User: How can a binder cover exposed hydrophobic side chains while also satisfying the basic residues and backbone groups beside them? That is the problem at this site on UPF0102 protein A2Y22_02445, from Eubacteriales.

Target: MNKRKIGGEAEEVAAKYLESKGYKIVEKNYNCSFGEIDIIARKDGFFIFIEVKYRRDLSYGYPVEAVTYSKQKVIRKVATLYIKHKNLIFEKNFRFDVVGILGELEFPTISLIENAF

Starting nanobody (VHH): QVQLQESGGGLVQAGGSLRLSCAASGTIFSTNAMGWYRQAPGKEREFVATISLIGNTYYADSVKGRFTISRDNAKNTVYLQMNSLKPEDTAVYYCAVHIVDGSTVLRILVYWGQGTQVTVSS

Modelled complex:
């Protein structure tokens, strides 16, 4: 199994988890020249940009701890472009969430940090 | 300071047409969504139409099918073509720019022009 397939499976696990928590998925895998956003969703009046981090084990720390300041800046830039392109002028509340997935994807440990950055 | 200059307002009979124009600086125009709002006497300012950086449009229900928003990138100008005008369309029309501020808290800021009067007589 290559990394791209495992990443896609992790994102699907995250999407199902988020739906179980009342998130309404708007779009997955938004890409532009500056980078990408894994999942975009709505919940409770928020328009939410979501980063999914997957680790099989703790060799590289907890998944939610892996979102660097540099990565946060990229995500903010891509989100800004998304808002402009989709013309989201009526959305008043935006936030960034992180879904961390640890372990085997069949039996993962999932954590959600709302308003992570 | 954001500078928006509207033109094209005036008096027109019901059923008539007008075309509003709004010029913006190249940087403001090329990096932001543009739009039109209106304010009738004694009422709050209301949304009319918007056009995104890449040309996606959205309209208030009250003007759908009658008004068309467009942008001319060569002239840094946004237009509002208003057809089949009704007395209810009488208002001051404001050009707007929607600026996404993502530096700390992601938010949308709106900046207005001075407005142009549109009066539709019955």
């Amino acid at each position: 199994m290559n990394k791209r397939k495992i990443g896609g499976e992790a994102e699907e696990v995250a999407a199902k988890y988020l739906e179980s928590k009342g998130y309404k998925i708007v779009e997955k895998n938004y890409n532009c020249s500056f980078g990408e956003i894994d999942i975009i969703a709505r919940k409770d009046g928020f328009f939410i940009f979501i980063e999914v981090k997957y680790r099989r084990d703790l060799s590289y720390g907890y998944p939610v701890e892996a979102v660097t300041y540099s990565k946060q800046k990229v995500i903010r830039k891509v989100a800004t472009l998304y808002i402009k392109h989709k013309n989201l002028i009526f959305e008043k509340n935006f936030r960034f969430d992180v879904v961390g997935i640890l372990g085997e994807l069949e039996f993962p440990t999932i954590s959600l940090i709302e308003n992570a950055f | 300071q954001v500078q928006l200059q509207e033109s094209g307002g005036g008096l027109v009979q019901a059923g008539g047409s007008l075309r509003l124009s709004c010029a913006a600086s190249g940087t403001i125009f090329s990096t932001n969504a543009m739009g039109w709002y209106r304010q009738a006497p004694g009422k709050e300012r209301e949304f009319v139409a918007t056009i995104s950086l890449i040309g996606n449009t959205y309209y208030a229900d009250s003007v759908k099918g009658r008004f068309t928003i467009s942008r001319d990138n060569a002239k840094n100008t946004v237009y509002l073509q208003m057809n089949s005008l009704k007395p209810e369309d009488t208002a001051v029309y404001y050009c707007a720019v929607h600026i996404v501020d993502g530096s700390t808290v992601l938010r949308i800021l709106v900046y207005w022009g001075q407005g142009t009067q549109v009066t539709v007589s019955s």

Model: The nanobody begins with CDR3 against a hydrophobic patch around target I83, F94 and F96, and CDR2 along target H85 to F90, where a helix runs into a loop. Numbering is sequential along each chain, not by an antibody scheme. All structures and mutation effects here are computed predictions, not measurements.

User: The starting design is our first reference. Binder S52 rests against target N87, and binder Y58 against target F90. What do S52->R and Y58->G together do to the interaction?

Model: They are predicted to loosen it greatly. The variant has no reliable placement on the target. Arginine may crowd the site while glycine removes an aromatic contact, but this pair cannot separate those effects.

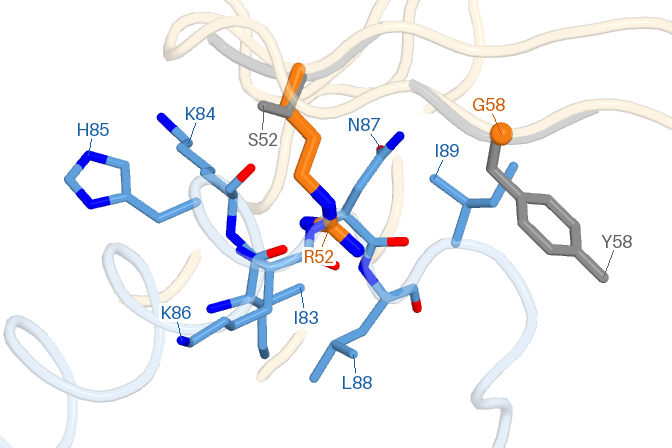
S52->R and Y58->G overlaid on the reference pose near target I83 to I89, with old side chains gray, new ones orange and target residues blue. Each close-up shows one of several predicted models, with close polar atoms joined by dashes; the text goes by what most predictions agree on, which may be fewer bonds.

User: Binder I108 touches target I83, I89 and F94. With I108->L, plus S52->N beside target N87, is the binder stronger or weaker?

Model: Much weaker, by prediction. Both mutations look modest, yet the binding pose becomes uncertain, leaving no contacts to explain the loss.

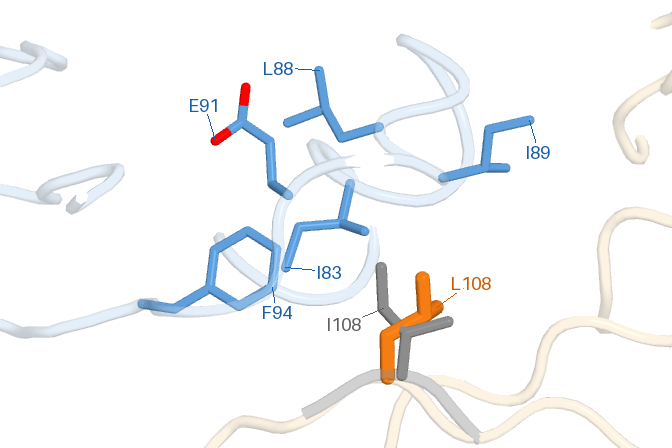
I108->L among target I83, I89 and F94.

User: Binder V100 lies against target T80, I83 and K84. Would binding suffer with V100->F and S52->T?

Model: Yes, predicted binding suffers badly, and no dependable pose emerges. Both side chains grow, so either might be too bulky for its place.

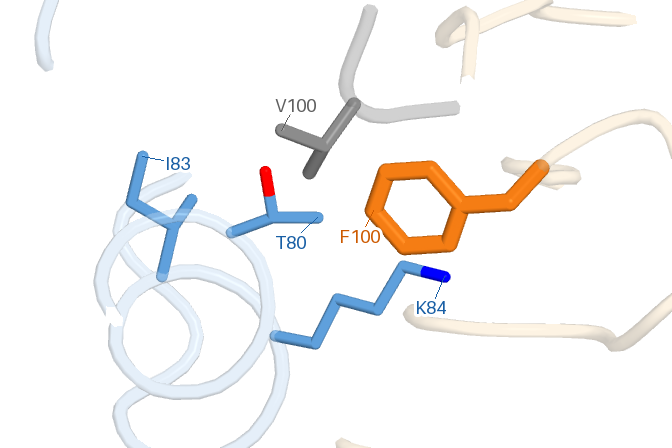
V100->F overlaid on the reference pose by target T80, I83 and K84.

User: Binder A33, in CDR1, only grazes target N87. Might A33->P bind more poorly?

Model: No, it is expected to bind better, and it becomes the reference. P33 contacts target K84 and I89. Binder N56 gains a backbone hydrogen bond to target N87, although binder I108 loses target I83. Proline probably fills a small gap, and its ring may also steady the backbone.

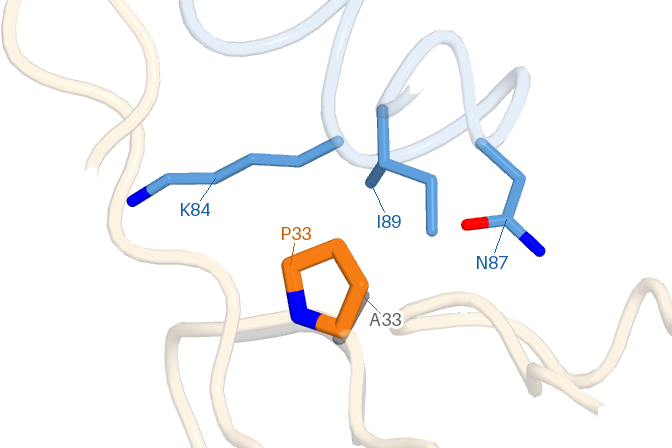
A33->P beside target K84, N87 and I89.

User: Binder L106, in CDR3, nestles among target F49, I83, F94 and F96. Is L106->Y a gain-of-binding variant?

Model: No, it is predicted to lose binding. Y106 hydrogen-bonds to target T80 and the backbone of target R76, and keeps the hydrophobic neighbors except target F49. Binder T104 loses its backbone hydrogen bond to target R76. The new bonds apparently do not repay the disturbed fit.

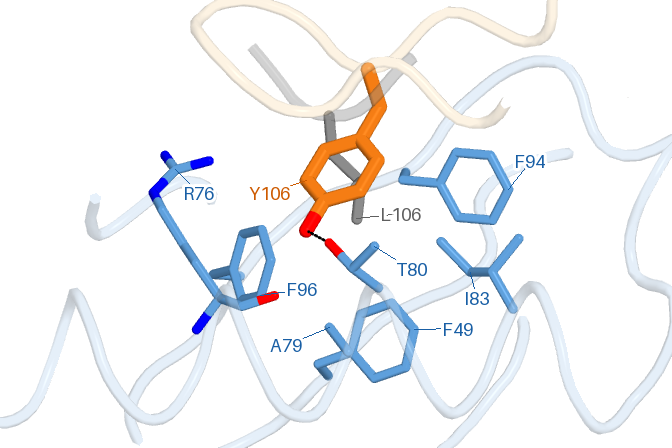
L106->Y with target F49, R76, T80, I83, F94 and F96.

User: Binder T50, in CDR2, touches target I89. Is T50->E, with L106->P at the hydrophobic patch, affinity-enhancing, affinity-reducing or neutral?

Model: Strongly affinity-reducing in the prediction, with no trustworthy pose. A carboxylate beside isoleucine could be costly, and proline could distort CDR3, but neither is tested alone.

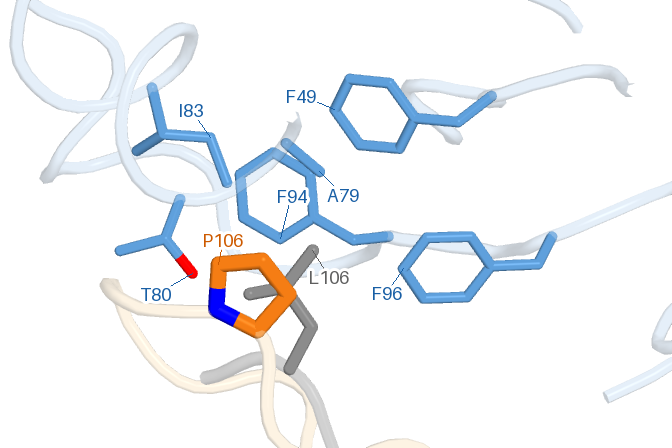
L106->P near target F49, I83, F94 and F96.

User: Binder S52 still sits against target N87. What does S52->D alone do to the interaction?

Model: It loosens the modelled interaction. D52 makes no lasting target contact, binder I54 loses target H85, and binder N56 loses its hydrogen bonds to target H85 and N87. The larger, charged side chain seems to unseat this stretch of CDR2.

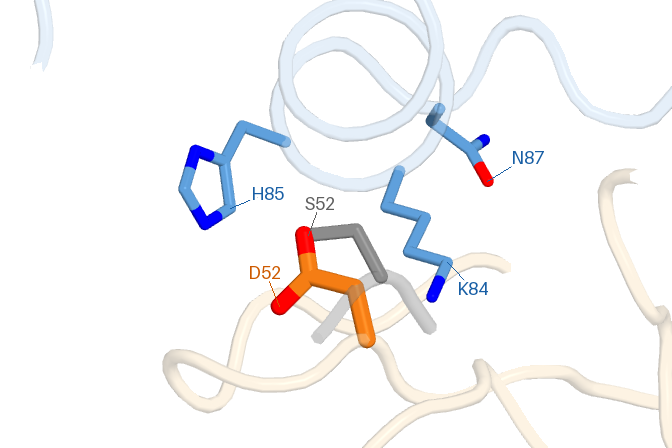
S52->D beside target K84, H85 and N87.

User: Binder N56 hydrogen-bonds to the backbone of target H85 and, through its own backbone, to target N87. Binder H98, in CDR3, touches target I89. Would N56->I with H98->F make a stronger or weaker binder?

Model: Stronger, as computed, so both join P33 in the reference. I56 gives up the bond to target H85, keeps the one to N87 and leans on K86. F98 still meets target I89, and binder I108 regains target I83. Phenylalanine plausibly suits that nonpolar neighbor better than histidine, though the credit belongs to the pair.

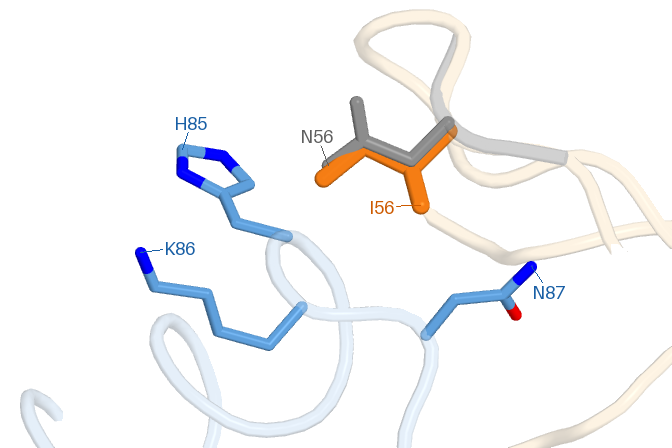
N56->I beside target H85, K86 and N87.

User: Binder P33 contacts target K84 and I89, and binder L53, in CDR2, contacts target K84 and H85. Would P33->R with L53->Y hurt binding?

Model: Yes, predicted binding falls sharply, and the complex cannot be placed with confidence. Arginine would bring bulk and positive charge near target K84, and tyrosine may add crowding.

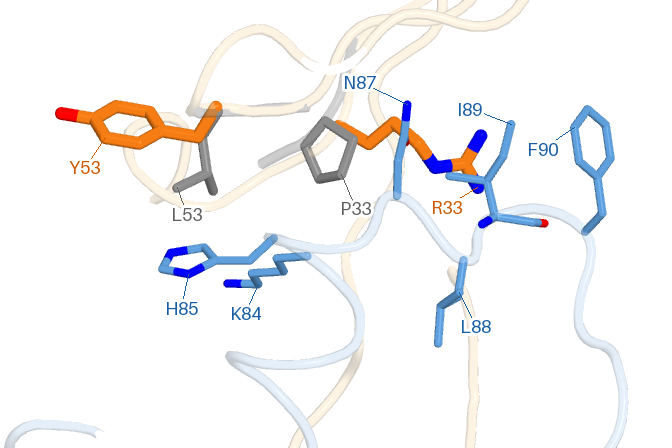
P33->R and L53->Y overlaid on the reference pose near target K84, H85 and I89.

User: Binder S52 now hydrogen-bonds to the backbone of target H85 as well as touching N87. Might S52->L, with V100->F against the target helix, bind more poorly?

Model: Yes, far poorer binding is expected, and the pose is unresolved. Leucine cannot make serine's hydrogen bond. F100 again comes with a mutation of binder S52, so its own effect is unknown.

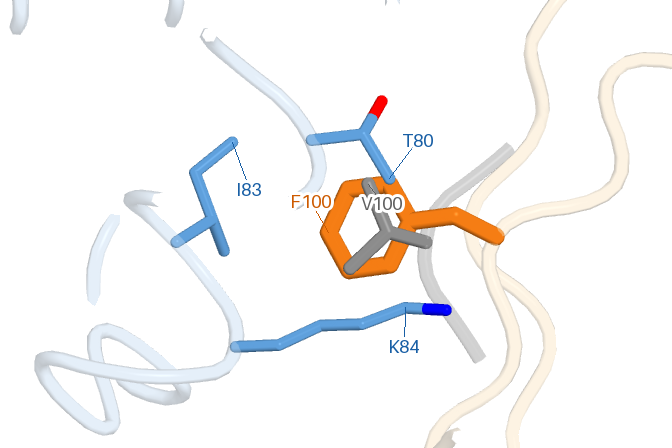
V100->F superimposed on the reference pose beside target T80, I83 and K84.

User: Binder T57, in CDR2, only brushes target N87. Does T57->A gain binding when combined with P33->G, next to target K84 and I89?

Model: No, the prediction is a large loss, without a settled pose. Glycine would remove proline's contacts and rigidity, a plausible cause, although T57->A may contribute.

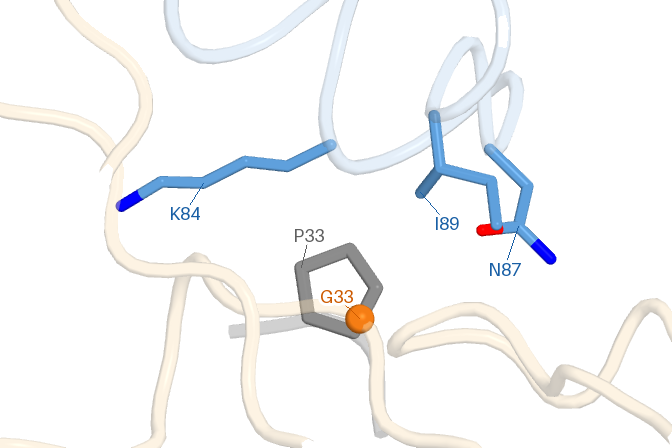
P33->G overlaid on the reference pose by target K84, N87 and I89.

User: Binder F98 touches target I89, and binder I108 touches target I83, I89 and F94. How would you classify F98->S with I108->L?

Model: As strongly reducing predicted affinity. Both new residues still reach target I89, and L108 keeps target F94 but loses I83. A small polar serine and a differently branched leucine probably cover the hydrophobic surface less completely.

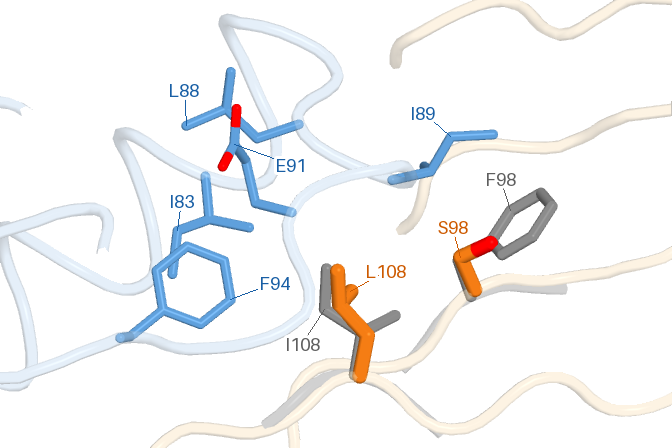
F98->S and I108->L near target I83, I89 and F94.

User: Binder T104, in CDR3, hydrogen-bonds through its backbone to target R76. What happens to the interaction with T104->Q, plus S52->Q beside target H85 and N87?

Model: It is predicted to loosen severely. No reliable pose shows why, but glutamine may be too long for serine's place.

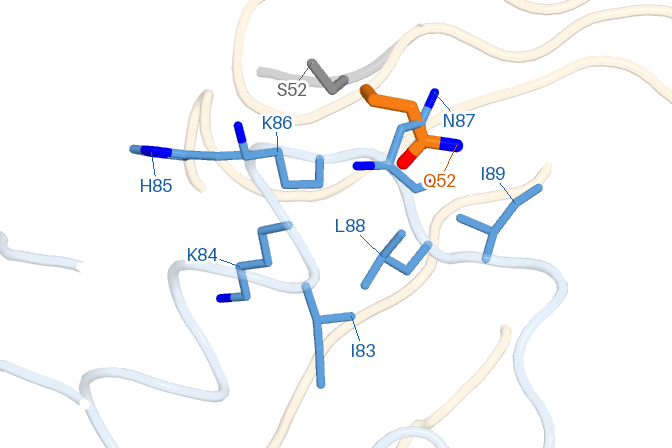
S52->Q overlaid on the reference pose along target I83 to I89.

User: Binder I56 leans on target K86 and bonds through its backbone to target N87. Is I56->Y, with T104->I by target R76, stronger or weaker?

Model: Weaker, in the prediction. Both positions keep their backbone hydrogen bonds, and binder L53 even gains one to the backbone of target K84, but Y56 loses target K86. That loss may matter, though the contacts do not clearly explain the result.

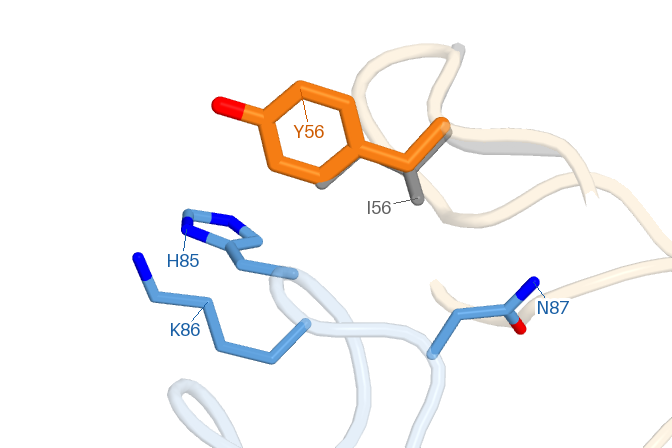
I56->Y beside target H85, K86 and N87.

User: Would binding suffer if S52->I alone replaced the serine that meets target H85 and N87?

Model: Yes, modelled binding suffers heavily, and no convincing pose remains. Here one mutation is enough. Isoleucine lacks the hydroxyl and probably forces a branched side chain into a tight space.

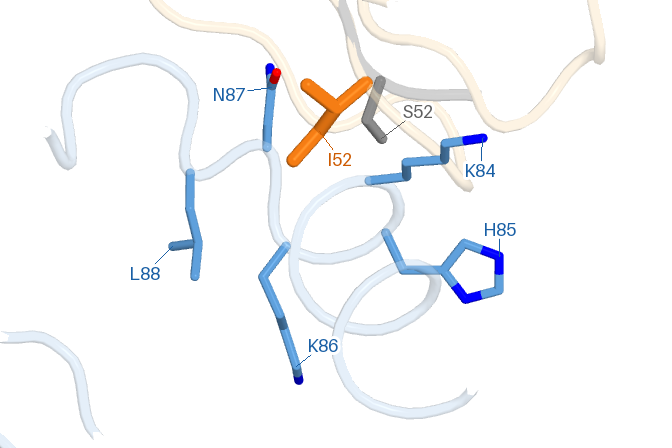
S52->I overlaid on the reference pose along target K84 to L88.

User: Might S52->R, replacing that same serine with binder Y58 left intact, bind more poorly than the reference?

Model: Yes, much poorer binding is expected, again with an uncertain pose. Arginine does this without Y58->G. Since charged and nonpolar replacements both lose, limited room is a likely common cause.

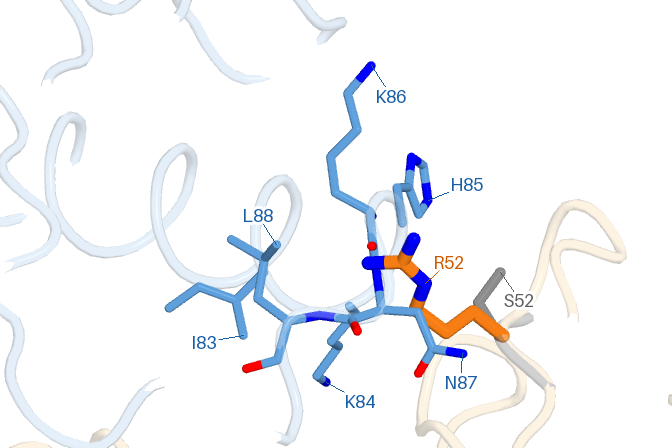
S52->R overlaid on the reference pose along target I83 to L88.

User: Binder L53 contacts target K84 and H85, while binder G102, in CDR3, hardly reaches target R76. Should L53->I with G102->D count as gain-of-binding?

Model: Yes, it gains predicted binding, and both mutations enter the reference. I53 keeps the same partners. D102 lies against target R76 and forms a salt bridge with it, while binder T104 loses its bond to that arginine. Charge pairing is the likeliest explanation, although no variant isolates it.

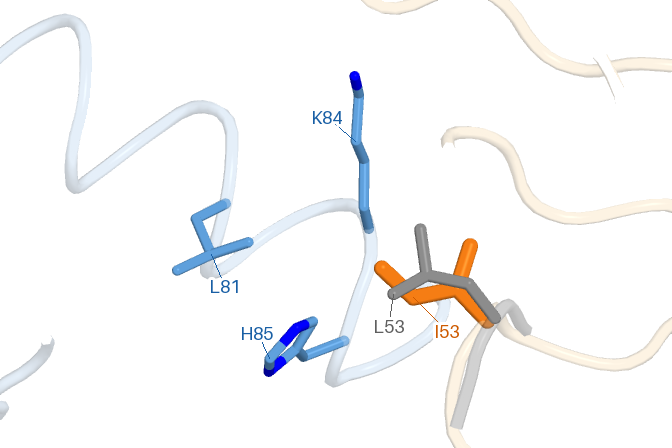
L53->I beside target L81, K84 and H85.

User: Binder T31, in CDR1, makes a backbone hydrogen bond to target K84, and binder I108 still meets target I83, I89 and F94. Does T31->G with I108->F enhance affinity, reduce it or leave it unchanged?

Model: It greatly reduces computed affinity. G31 keeps the backbone bond, while F108 retains target I83 and I89 but trades F94 for L88. The ring may fit the patch poorly, or glycine may make CDR1 too flexible.

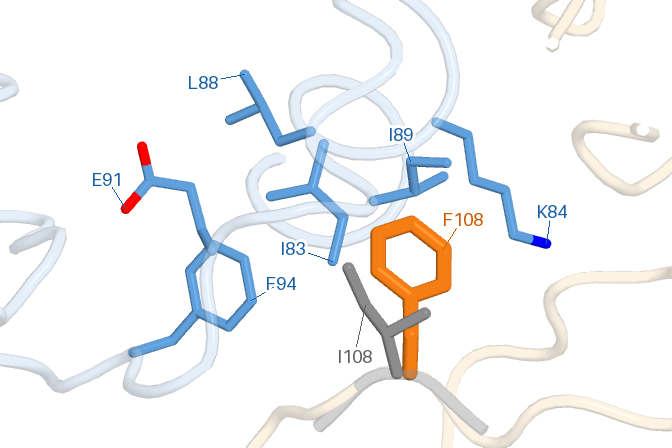
I108->F among target I83, L88, I89 and F94.

User: Binder P33 sits against target K84 and I89, and binder D102 pairs with target R76. What do P33->L and D102->S do to the interaction?

Model: They are predicted to weaken it drastically, leaving the pose in doubt. Serine cannot form the salt bridge, and leucine may overfill proline's space.

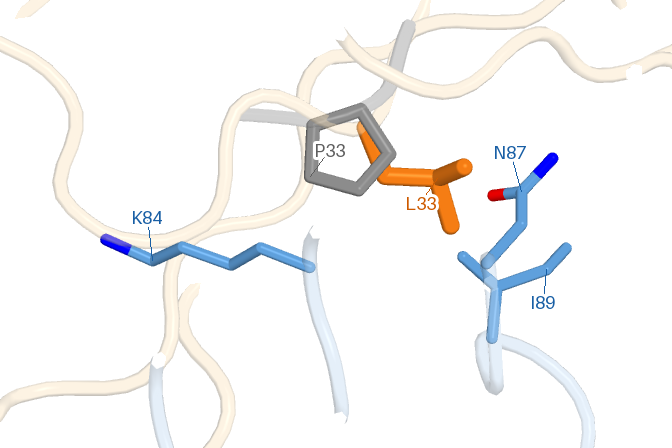
P33->L overlaid on the reference pose by target K84, N87 and I89.

User: Which design is best overall, and what does this target want from a binder?

Model: The best carries A33->P, L53->I, N56->I, H98->F and G102->D. It is predicted to bind far better than the start, with a confidently modelled interface.

Final nanobody: QVQLQESGGGLVQAGGSLRLSCAASGTIFSTNPMGWYRQAPGKEREFVATISIIGITYYADSVKGRFTISRDNAKNTVYLQMNSLKPEDTAVYYCAVFIVDDSTVLRILVYWGQGTQVTVSS

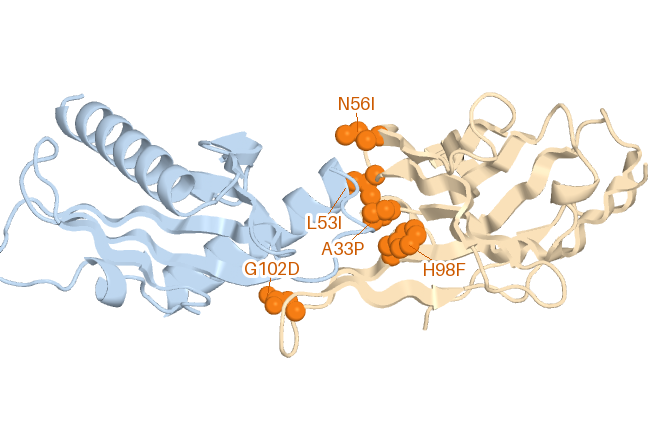
The final complex, with the target pale blue, the binder pale orange and side chains that differ from the start as orange spheres.

The predictions favor closely fitted nonpolar cover for the hydrophobic patch: binder V100 on target T80, I83 and K84, binder L106 on target I83, F94 and F96, and binder I108 on target I83, I89 and F94. Binder F98 and P33 also meet target I89, and proline is the only gain shown by a single mutation. Binder framework residue F47 covers target F90.

At the helix end, they favor a small hydrogen-bonding serine at binder position 52, facing target H85 and N87. Every variant replacing it fares worse, including aspartate, isoleucine and arginine alone. Around it, binder I53 and I54 contact target H85, binder T50 and the I56 backbone hydrogen-bond to target N87, and the binder T31 backbone bonds to target K84. An acidic residue at binder position 102 appears to suit target R76.

They disfavor extra bulk at binder position 52 and tyrosine at 106. Less certainly, because those mutations come in pairs, they also disfavor glycine or large residues at 33, serine at 98, and leucine or phenylalanine at 108.